# Nanobody mutations at the surface of YgiN

The target is quinol monooxygenase YgiN from Actinomycetota, and the sequence used may represent one domain of it.

Target sequence: MHVMIRSKVGAEHVERSLELLREVYAELDRVRPERLRYASYQLDDKVTFVAFAEMDGPEVLRPLEAFQRYRAALDEFCEDPPELTMLDEVGSYGFR

Starting nanobody: EVQLVESGGGLVQAGGSLRLSCVASGIDISNRLMAWYRQPPGNERDWVATILKESTKYADSVKGRFTVSRDNAKNTLYLQMNSLEPEDTATYYCWDYKADIWGQGTLVTVSS

The two are predicted to dock like this:
């Protein structure tokens, strides 16, 4: 399954959000989950983040402690809850 | 406190149908990422289906036979299982992604 996550954080939370994301990618580099692809992007407004996840099912995310801390922090950092949208893949290039 | 309670499991013959229910309390399920998993005897828990708003995704092994849905007024998640096969024998669990909680499970046994 493919999921897009859109998060808009308060400007005062941007630096902390980036710190938590760095911890997420350090965890992913260490754990190297076989059935997860994950990418994160910050938009030009600096406060909006878009992430893409490809996985068989969402259970791959459960044991990722840094990911769970980041996700929990977004509940405080976002005025509106993060928006999750399931996607159908049309194609990809160079993202492997 | 968030709770999920599965029900509707039982013994069914191959080719039969069952509908599982997962009643939630302590959360409003209407916009949450929720999933069904199953654990076959002696095996690990396998992903079955995911629902988020109106979108659904299924494991290849259940596509076209199983349907996940929810009734927001009853705060209940459903799994409609049709054309059941002996390989569908498992304990079925509902799961809420955000709270990271499971129900107690409901046993489905499919006999030949």
């Amino acid at each position: 399954m493919h999921v897009m996550i859109r998060s808009k954080v308060g400007a005062e939370h941007v630096e902390r959000s980036l710190e938590l994301l760095r911890e997420v990618y350090a965890e992913l580099d260490r754990v190297r989950p076989e059935r997860l692809r994950y990418a994160s992007y910050q938009l030009d407004d600096k406060v909006t983040f878009v992430a893409f996840a490809e996985m068989d099912g969402p259970e791959v995310l459960r044991p990722l402690e840094a990911f769970q801390r980041y996700r929990a922090a977004l509940d405080e950092f976002c005025e509106d809850p993060p928006e999750l949208t399931m996607l159908d893949e049309v194609g990809s290039y160079g993202f492997r | 406190e968030v709770q999920l309670v599965e029900s509707g499991g039982g013994l069914v013959q191959a080719g039969g149908s069952l509908r599982l229910s997962c009643v939630a309390s302590g959360i409003d399920i209407s916009n949450r990422l929720m999933a069904w998993y199953r654990q076959p005897p002696g095996n690990e828990r396998d992903w079955v289906a995911t629902i988020l708003k109106e979108s659904t995704k299924y494991a290849d092994s259940v596509k076209g036979r199983f349907t996940v849905s929810r009734d927001n007024a009853k705060n209940t998640l459903y799994l409609q299982m049709n054309s059941l096969e002996p390989e569908d024998t498992a304990t079925y669990y509902c799961w809420d992604y955000k709270a990271d909680i499971w129900g107690q499970g409901t046993l489905v046994t499919v006999s030949s």

The target's site includes strand residues Met1, Leu84 and Met86, loop residues Leu87 and Asp88, and helical residues Pro58, Glu59, Arg62, Arg71 and Asp75. Numbering is sequential along each chain rather than by an antibody scheme, and all mutations are in the nanobody. Structures and changes in binding come from computer prediction, with nothing measured in the lab.

## CDR1 and CDR2 along the strands

The first mutant has methionine in place of Leu33 and alanine in place of Ile51, and the modelled interface improves. Leu33 rests on the target's Pro58, whereas the longer, flexible methionine reaches Val3, Leu84 and Met86. Position 51 only grazes the target's Met86 either way. The new hydrophobic contacts may explain the gain, but neither mutation is tested alone. Both enter the running best.

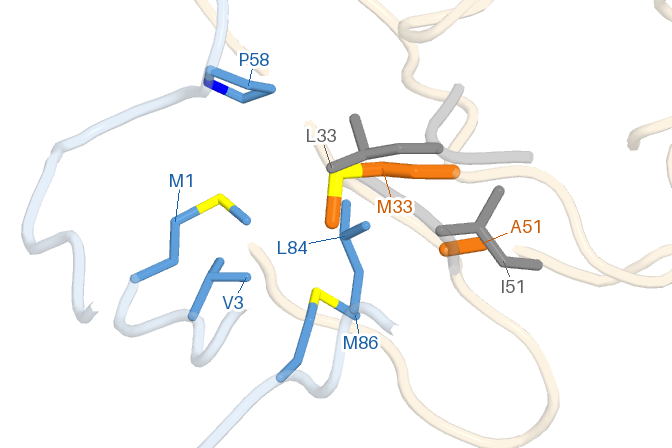
Methionine for Leu33 and alanine for Ile51 near target Met1, Val3, Pro58, Leu84 and Met86, with old side chains gray, new ones orange and target residues blue. These views use one predicted model apiece and draw its polar contacts as dashes; the text follows the consensus of the predictions, so the two can differ.

With threonine in place of Asn31 and arginine in place of Lys57, the nanobody is predicted to bind better. Position 31 has no lasting contact before or after. Like lysine, arginine lies against the target's Met1 and Met86, hydrogen-bonds to the Leu87 backbone and forms a salt bridge with Asp88. The binder's Met33 slips off the target's Leu84 and Met86, so the contacts leave the gain unexplained. Both mutations are carried forward.

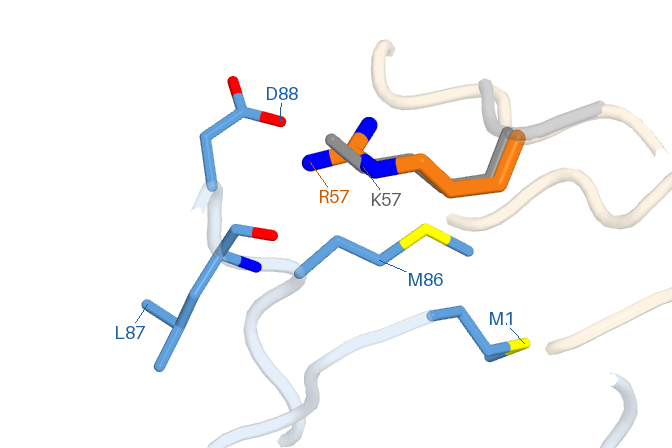
Arginine for Lys57 beside target Met1, Met86, Leu87 and Asp88.

Tyrosine in place of Leu52 makes the modelled interface deteriorate sharply. Both side chains touch the target's Leu84 and Met86, so no lost contact accounts for this. A rigid ring with a polar tip may fit these greasy residues less well. Leucine stays.

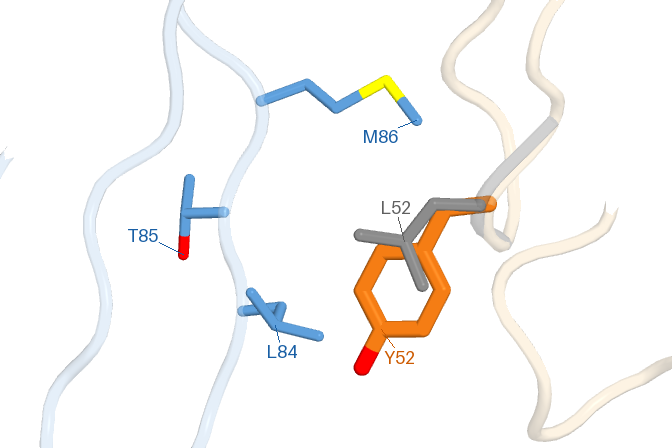
Tyrosine for Leu52 beside target Leu84, Thr85 and Met86.

A mutant with threonine in place of Ser55 is predicted to bind worse. Either residue sits against the target's Met86. The added methyl group could crowd the CDR2 turn, though the contacts show no cause. Serine is retained.

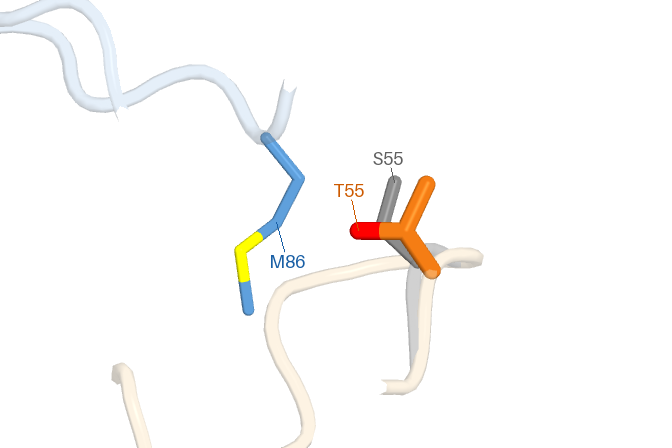
Threonine for Ser55 next to target Met86.

Putting glutamine in place of Leu52 gives much worse predicted binding. The polar amide only brushes the target's Leu84 and Met86, which probably favor leucine's hydrocarbon surface. Elsewhere, the binder's Met33 and Tyr97 pick up the target's Leu84, but Met33 leaves Met1 and Pro58, and the binder's Trp95 leaves Arg62. The running best is unchanged.

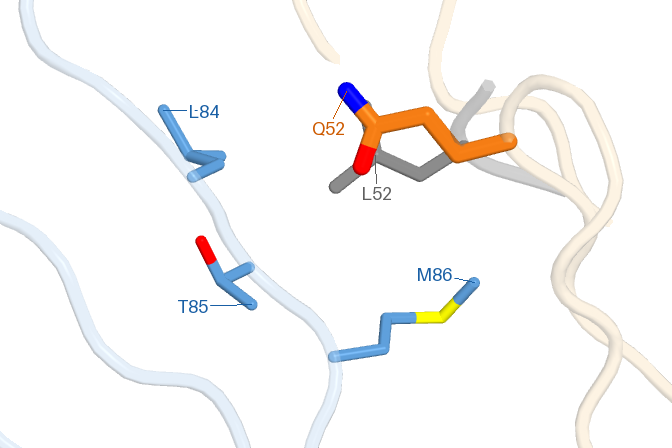
Glutamine for Leu52 with target Leu84, Thr85 and Met86.

## The helical face and the strand edge

With valine in place of Tyr97 in CDR3, the modelled interface improves. Tyrosine contacts the target's Pro58, Leu61 and Arg71, with a backbone hydrogen bond to the last, while valine keeps only Pro58. The binder's Trp95 gains the target's Glu59, although Met33 loses Pro58 and Trp102 loses Arg62. A compact hydrophobic residue may let the loop settle better despite touching less. Valine joins the running best.

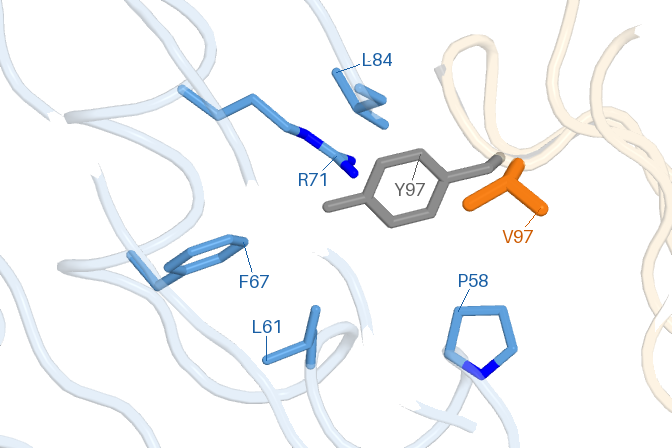
Valine for Tyr97 among target Pro58, Leu61, Phe67, Arg71 and Leu84.

Phenylalanine in place of Leu52 is predicted to bind worse. The ring holds the target's Leu84 but loses Met86, while the binder's Met33 also reaches Leu84. Leucine is kept. Taken with tyrosine and glutamine, this suggests that shape matters here as well as hydrophobicity.

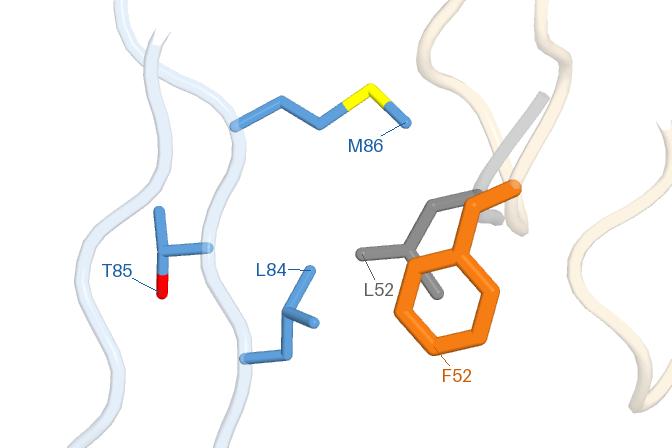
Phenylalanine for Leu52 against target Leu84, Thr85 and Met86.

When asparagine goes in place of both Leu52 and Asp100, the modelled interface deteriorates greatly. The complex cannot be placed reliably, so new contacts are unknown. The mutations remove a hydrophobic partner for the target's Leu84 and Met86 and the charge that pairs with its Arg62. Either loss could matter, and neither mutation is adopted.

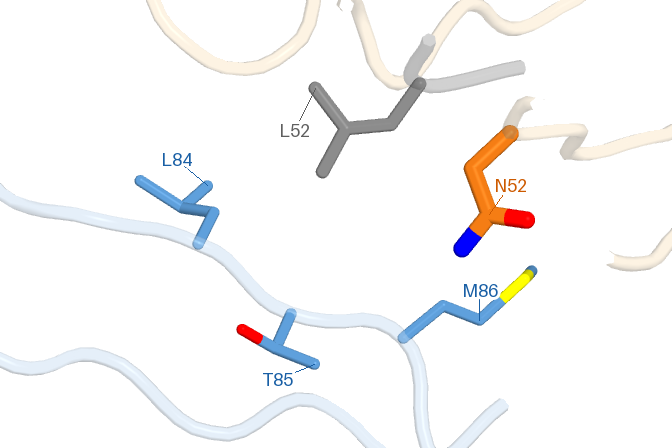
Asparagine for Leu52 near target Leu84, Thr85 and Met86.

## Around the target's Met1 and Arg62

Aspartate in place of Thr50, together with valine in place of Arg57, leaves predicted binding far worse. No dependable arrangement emerges. Both original residues cover the target's Met1 and Met86, where a carboxylate would probably be unwelcome, and valine cannot reproduce arginine's bonds to the target's Leu87 and Asp88. The pair is discarded.

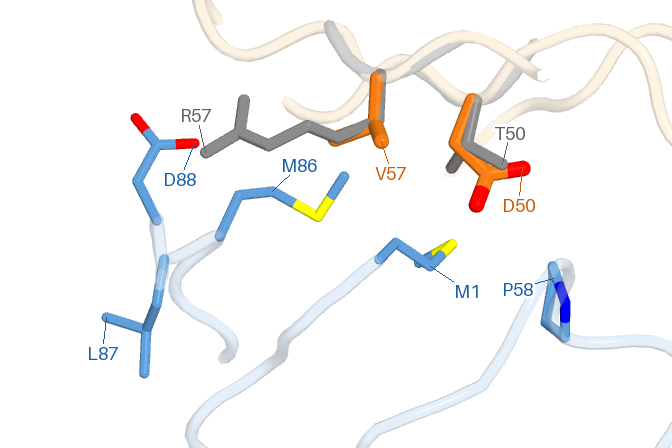
Aspartate for Thr50 and valine for Arg57, laid onto the earlier pose, with target Met1, Pro58, Met86, Leu87 and Asp88.

The mutant with leucine in place of Trp95 is predicted to bind much worse. Tryptophan spans the target's Pro58, Glu59 and Arg62, whereas leucine makes no persistent contact. The broad indole seems needed to reach across this helical surface, so it stays.

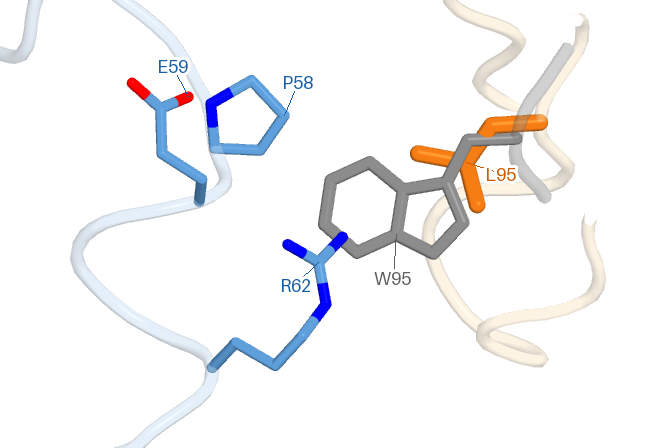
Leucine for Trp95 facing target Pro58, Glu59 and Arg62.

With tyrosine in place of Met33 and leucine in place of Lys98, the modelled interface deteriorates severely. The binding mode becomes uncertain. In the running best, Met33 touches the target's Met1 and Lys98 pairs with its Asp75. Crowding by the ring or loss of the salt bridge could be responsible, and both original residues remain.

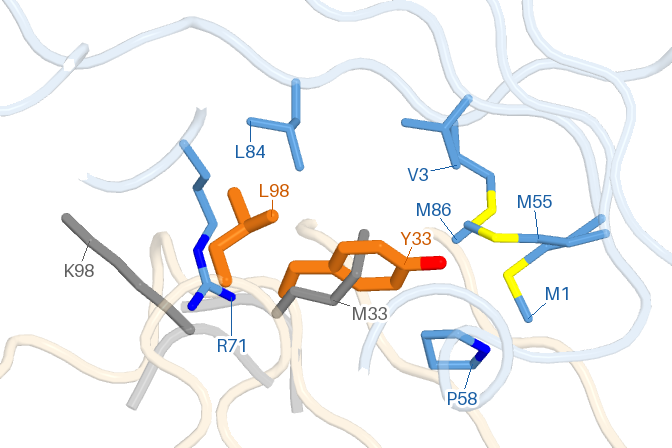
Tyrosine for Met33 and leucine for Lys98, with target residues including Met1, Pro58, Arg71 and Met86.

Serine in place of Thr50 and threonine in place of Arg57 bring a large drop in predicted binding. Serine keeps the target's Met1 but loses Met86. Threonine touches both, yet lacks the hydrogen bond to the target's Leu87 and the salt bridge to Asp88. The binder's Trp95 also loses the target's Arg62, while Met33 gains Met86 and Trp102 gains Glu59. The missing polar bonds are a plausible cause, though not isolated, and the mutant is set aside.

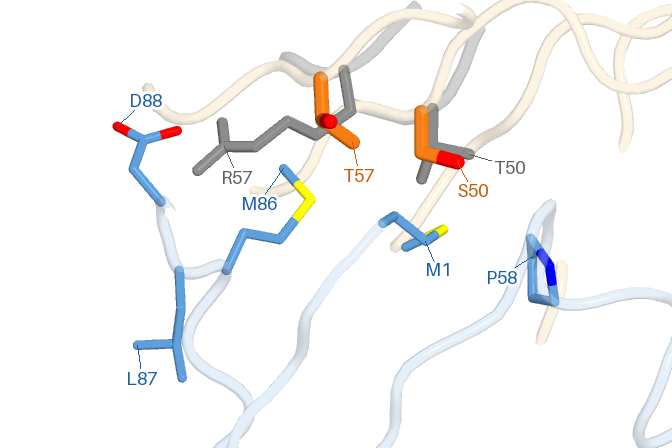
Serine for Thr50 and threonine for Arg57 near target Met1, Pro58, Met86, Leu87 and Asp88.

Combining asparagine in place of Arg57 with methionine in place of Trp95 makes the modelled interface deteriorate steeply. The nanobody has no trustworthy position. The charge facing the target's Asp88 and the ring covering its Pro58, Glu59 and Arg62 disappear together, so their effects cannot be separated. The running best stands.

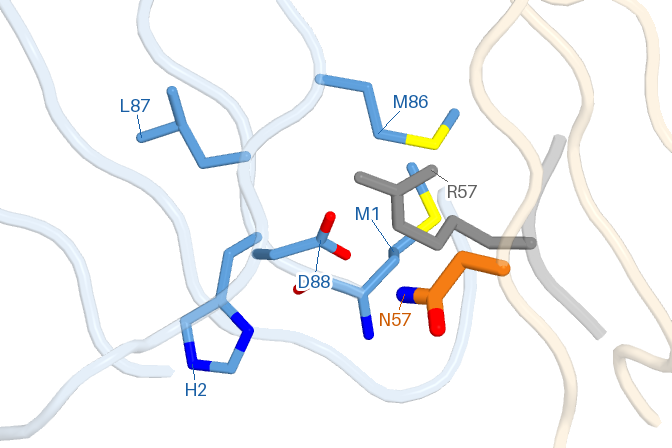
Asparagine for Arg57 beside target Met1, His2, Met86, Leu87 and Asp88.

A mutant carrying proline in place of Met33 and serine in place of Asp100 is predicted to bind far worse. Its docking is too uncertain to interpret. Proline may distort the backbone at a position that touches the target's Met1, and serine has no charge to offer its Arg62. Neither is kept.

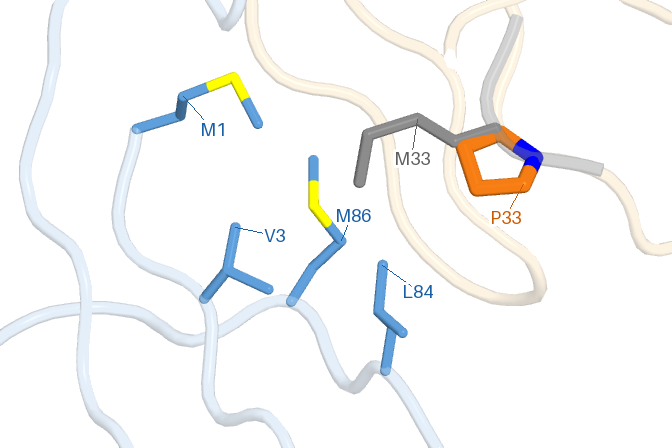
Proline for Met33, laid onto the earlier pose, near target Met1, Val3, Leu84 and Met86.

For serine in place of Leu52 with lysine in place of Arg57, predicted binding is much worse. No reliable complex forms in the model. Lysine reaches the target's Leu87 and Asp88 in earlier designs, so suspicion falls on serine, a small polar residue facing the target's Leu84 and Met86. That remains an inference, and both mutations are dropped.

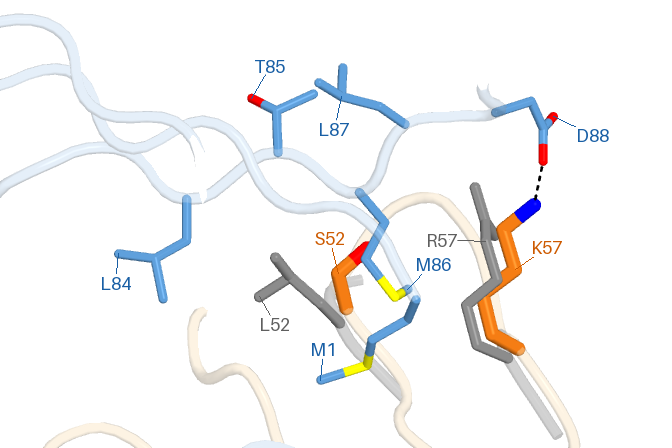
Serine for Leu52 and lysine for Arg57 along target Met1 and Leu84 through Asp88.

## Position 100 and its partners

With aspartate in place of Val97 and tryptophan in place of Asp100, the modelled interface deteriorates. Aspartate trades packing on the target's Pro58 for a backbone hydrogen bond to Arg71. Tryptophan spreads over the target's Pro58, Glu59, Leu61, Arg62, Gln68 and Arg71 but cannot form the salt bridge to Arg62. The binder's Trp95 loses that arginine and hydrogen-bonds to the target's Glu59, while Met33 gains Pro58 and Trp102 gains Glu59. Wider contact apparently fails to repay the losses, and the running best holds.

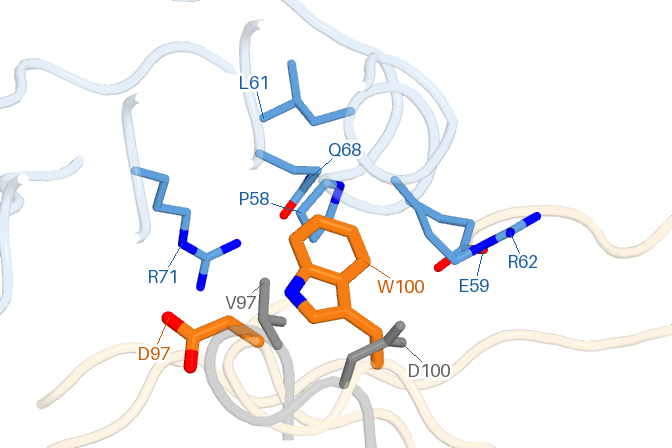
Aspartate for Val97 and tryptophan for Asp100 among target Pro58, Glu59, Leu61, Arg62, Gln68 and Arg71.

Glycine in place of Ser55 and phenylalanine in place of Asp100 yield a nanobody predicted to bind far worse. Its placement is unresolved. Glycine may loosen the turn beside the target's Met86, and phenylalanine removes the charge paired with its Arg62. Neither is carried forward.

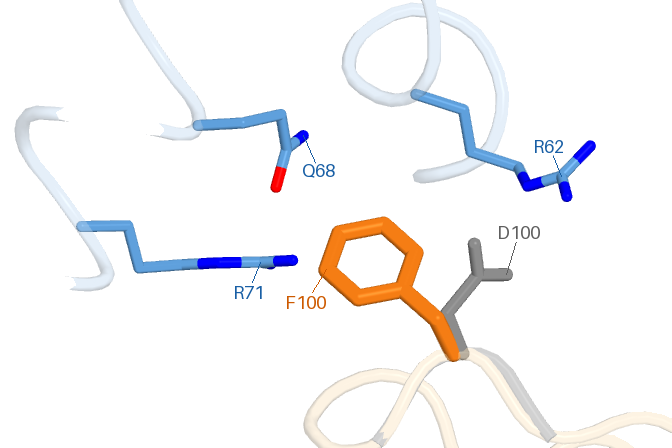
Phenylalanine for Asp100, laid onto the earlier pose, near target Arg62, Gln68 and Arg71.

## What the site favors

The best design carries Thr31, Met33, Ala51, Arg57 and Val97. It is predicted to bind far better than the starting nanobody, with moderate confidence in the modelled interface.

Final sequence: EVQLVESGGGLVQAGGSLRLSCVASGIDISTRMMAWYRQPPGNERDWVATALKESTRYADSVKGRFTVSRDNAKNTLYLQMNSLEPEDTATYYCWDVKADIWGQGTLVTVSS

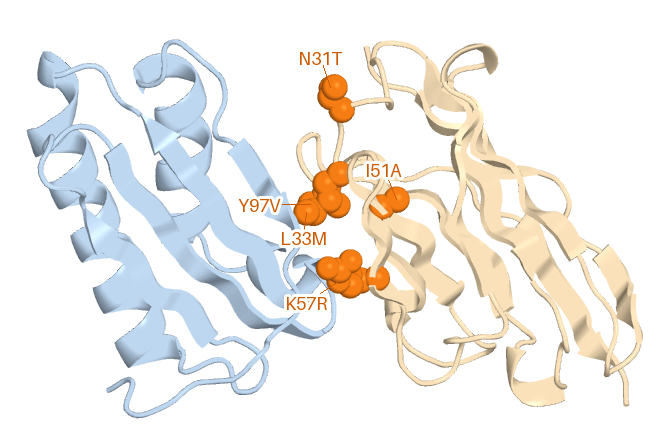
The final complex, with the target pale blue, the nanobody pale orange and side chains that differ from the start as orange spheres.

Along the strands, the predictions favor leucine at binder position 52 against the target's Leu84 and Met86, and serine over threonine at 55. The binder's Met33 and Thr50 cover the target's Met1, though neither is varied alone. At the helices, they favor a broad tryptophan at binder position 95 and a compact valine at 97 against the target's Pro58. Framework residues Tyr37, hydrogen-bonded to the target's Glu59, and Trp47, lying on its Met1, Asp56 and Gly57, also contribute contacts but are untested.

The favored design matches charges as well, pairing binder Arg57, Lys98 and Asp100 with target Asp88, Asp75 and Arg62, respectively. Every mutant removing one of these charges is predicted to bind worse, though each also carries a second mutation. The predictions argue against aromatic or polar residues at binder position 52, shrinking Trp95, and giving up a salt bridge for a wider spread of contacts.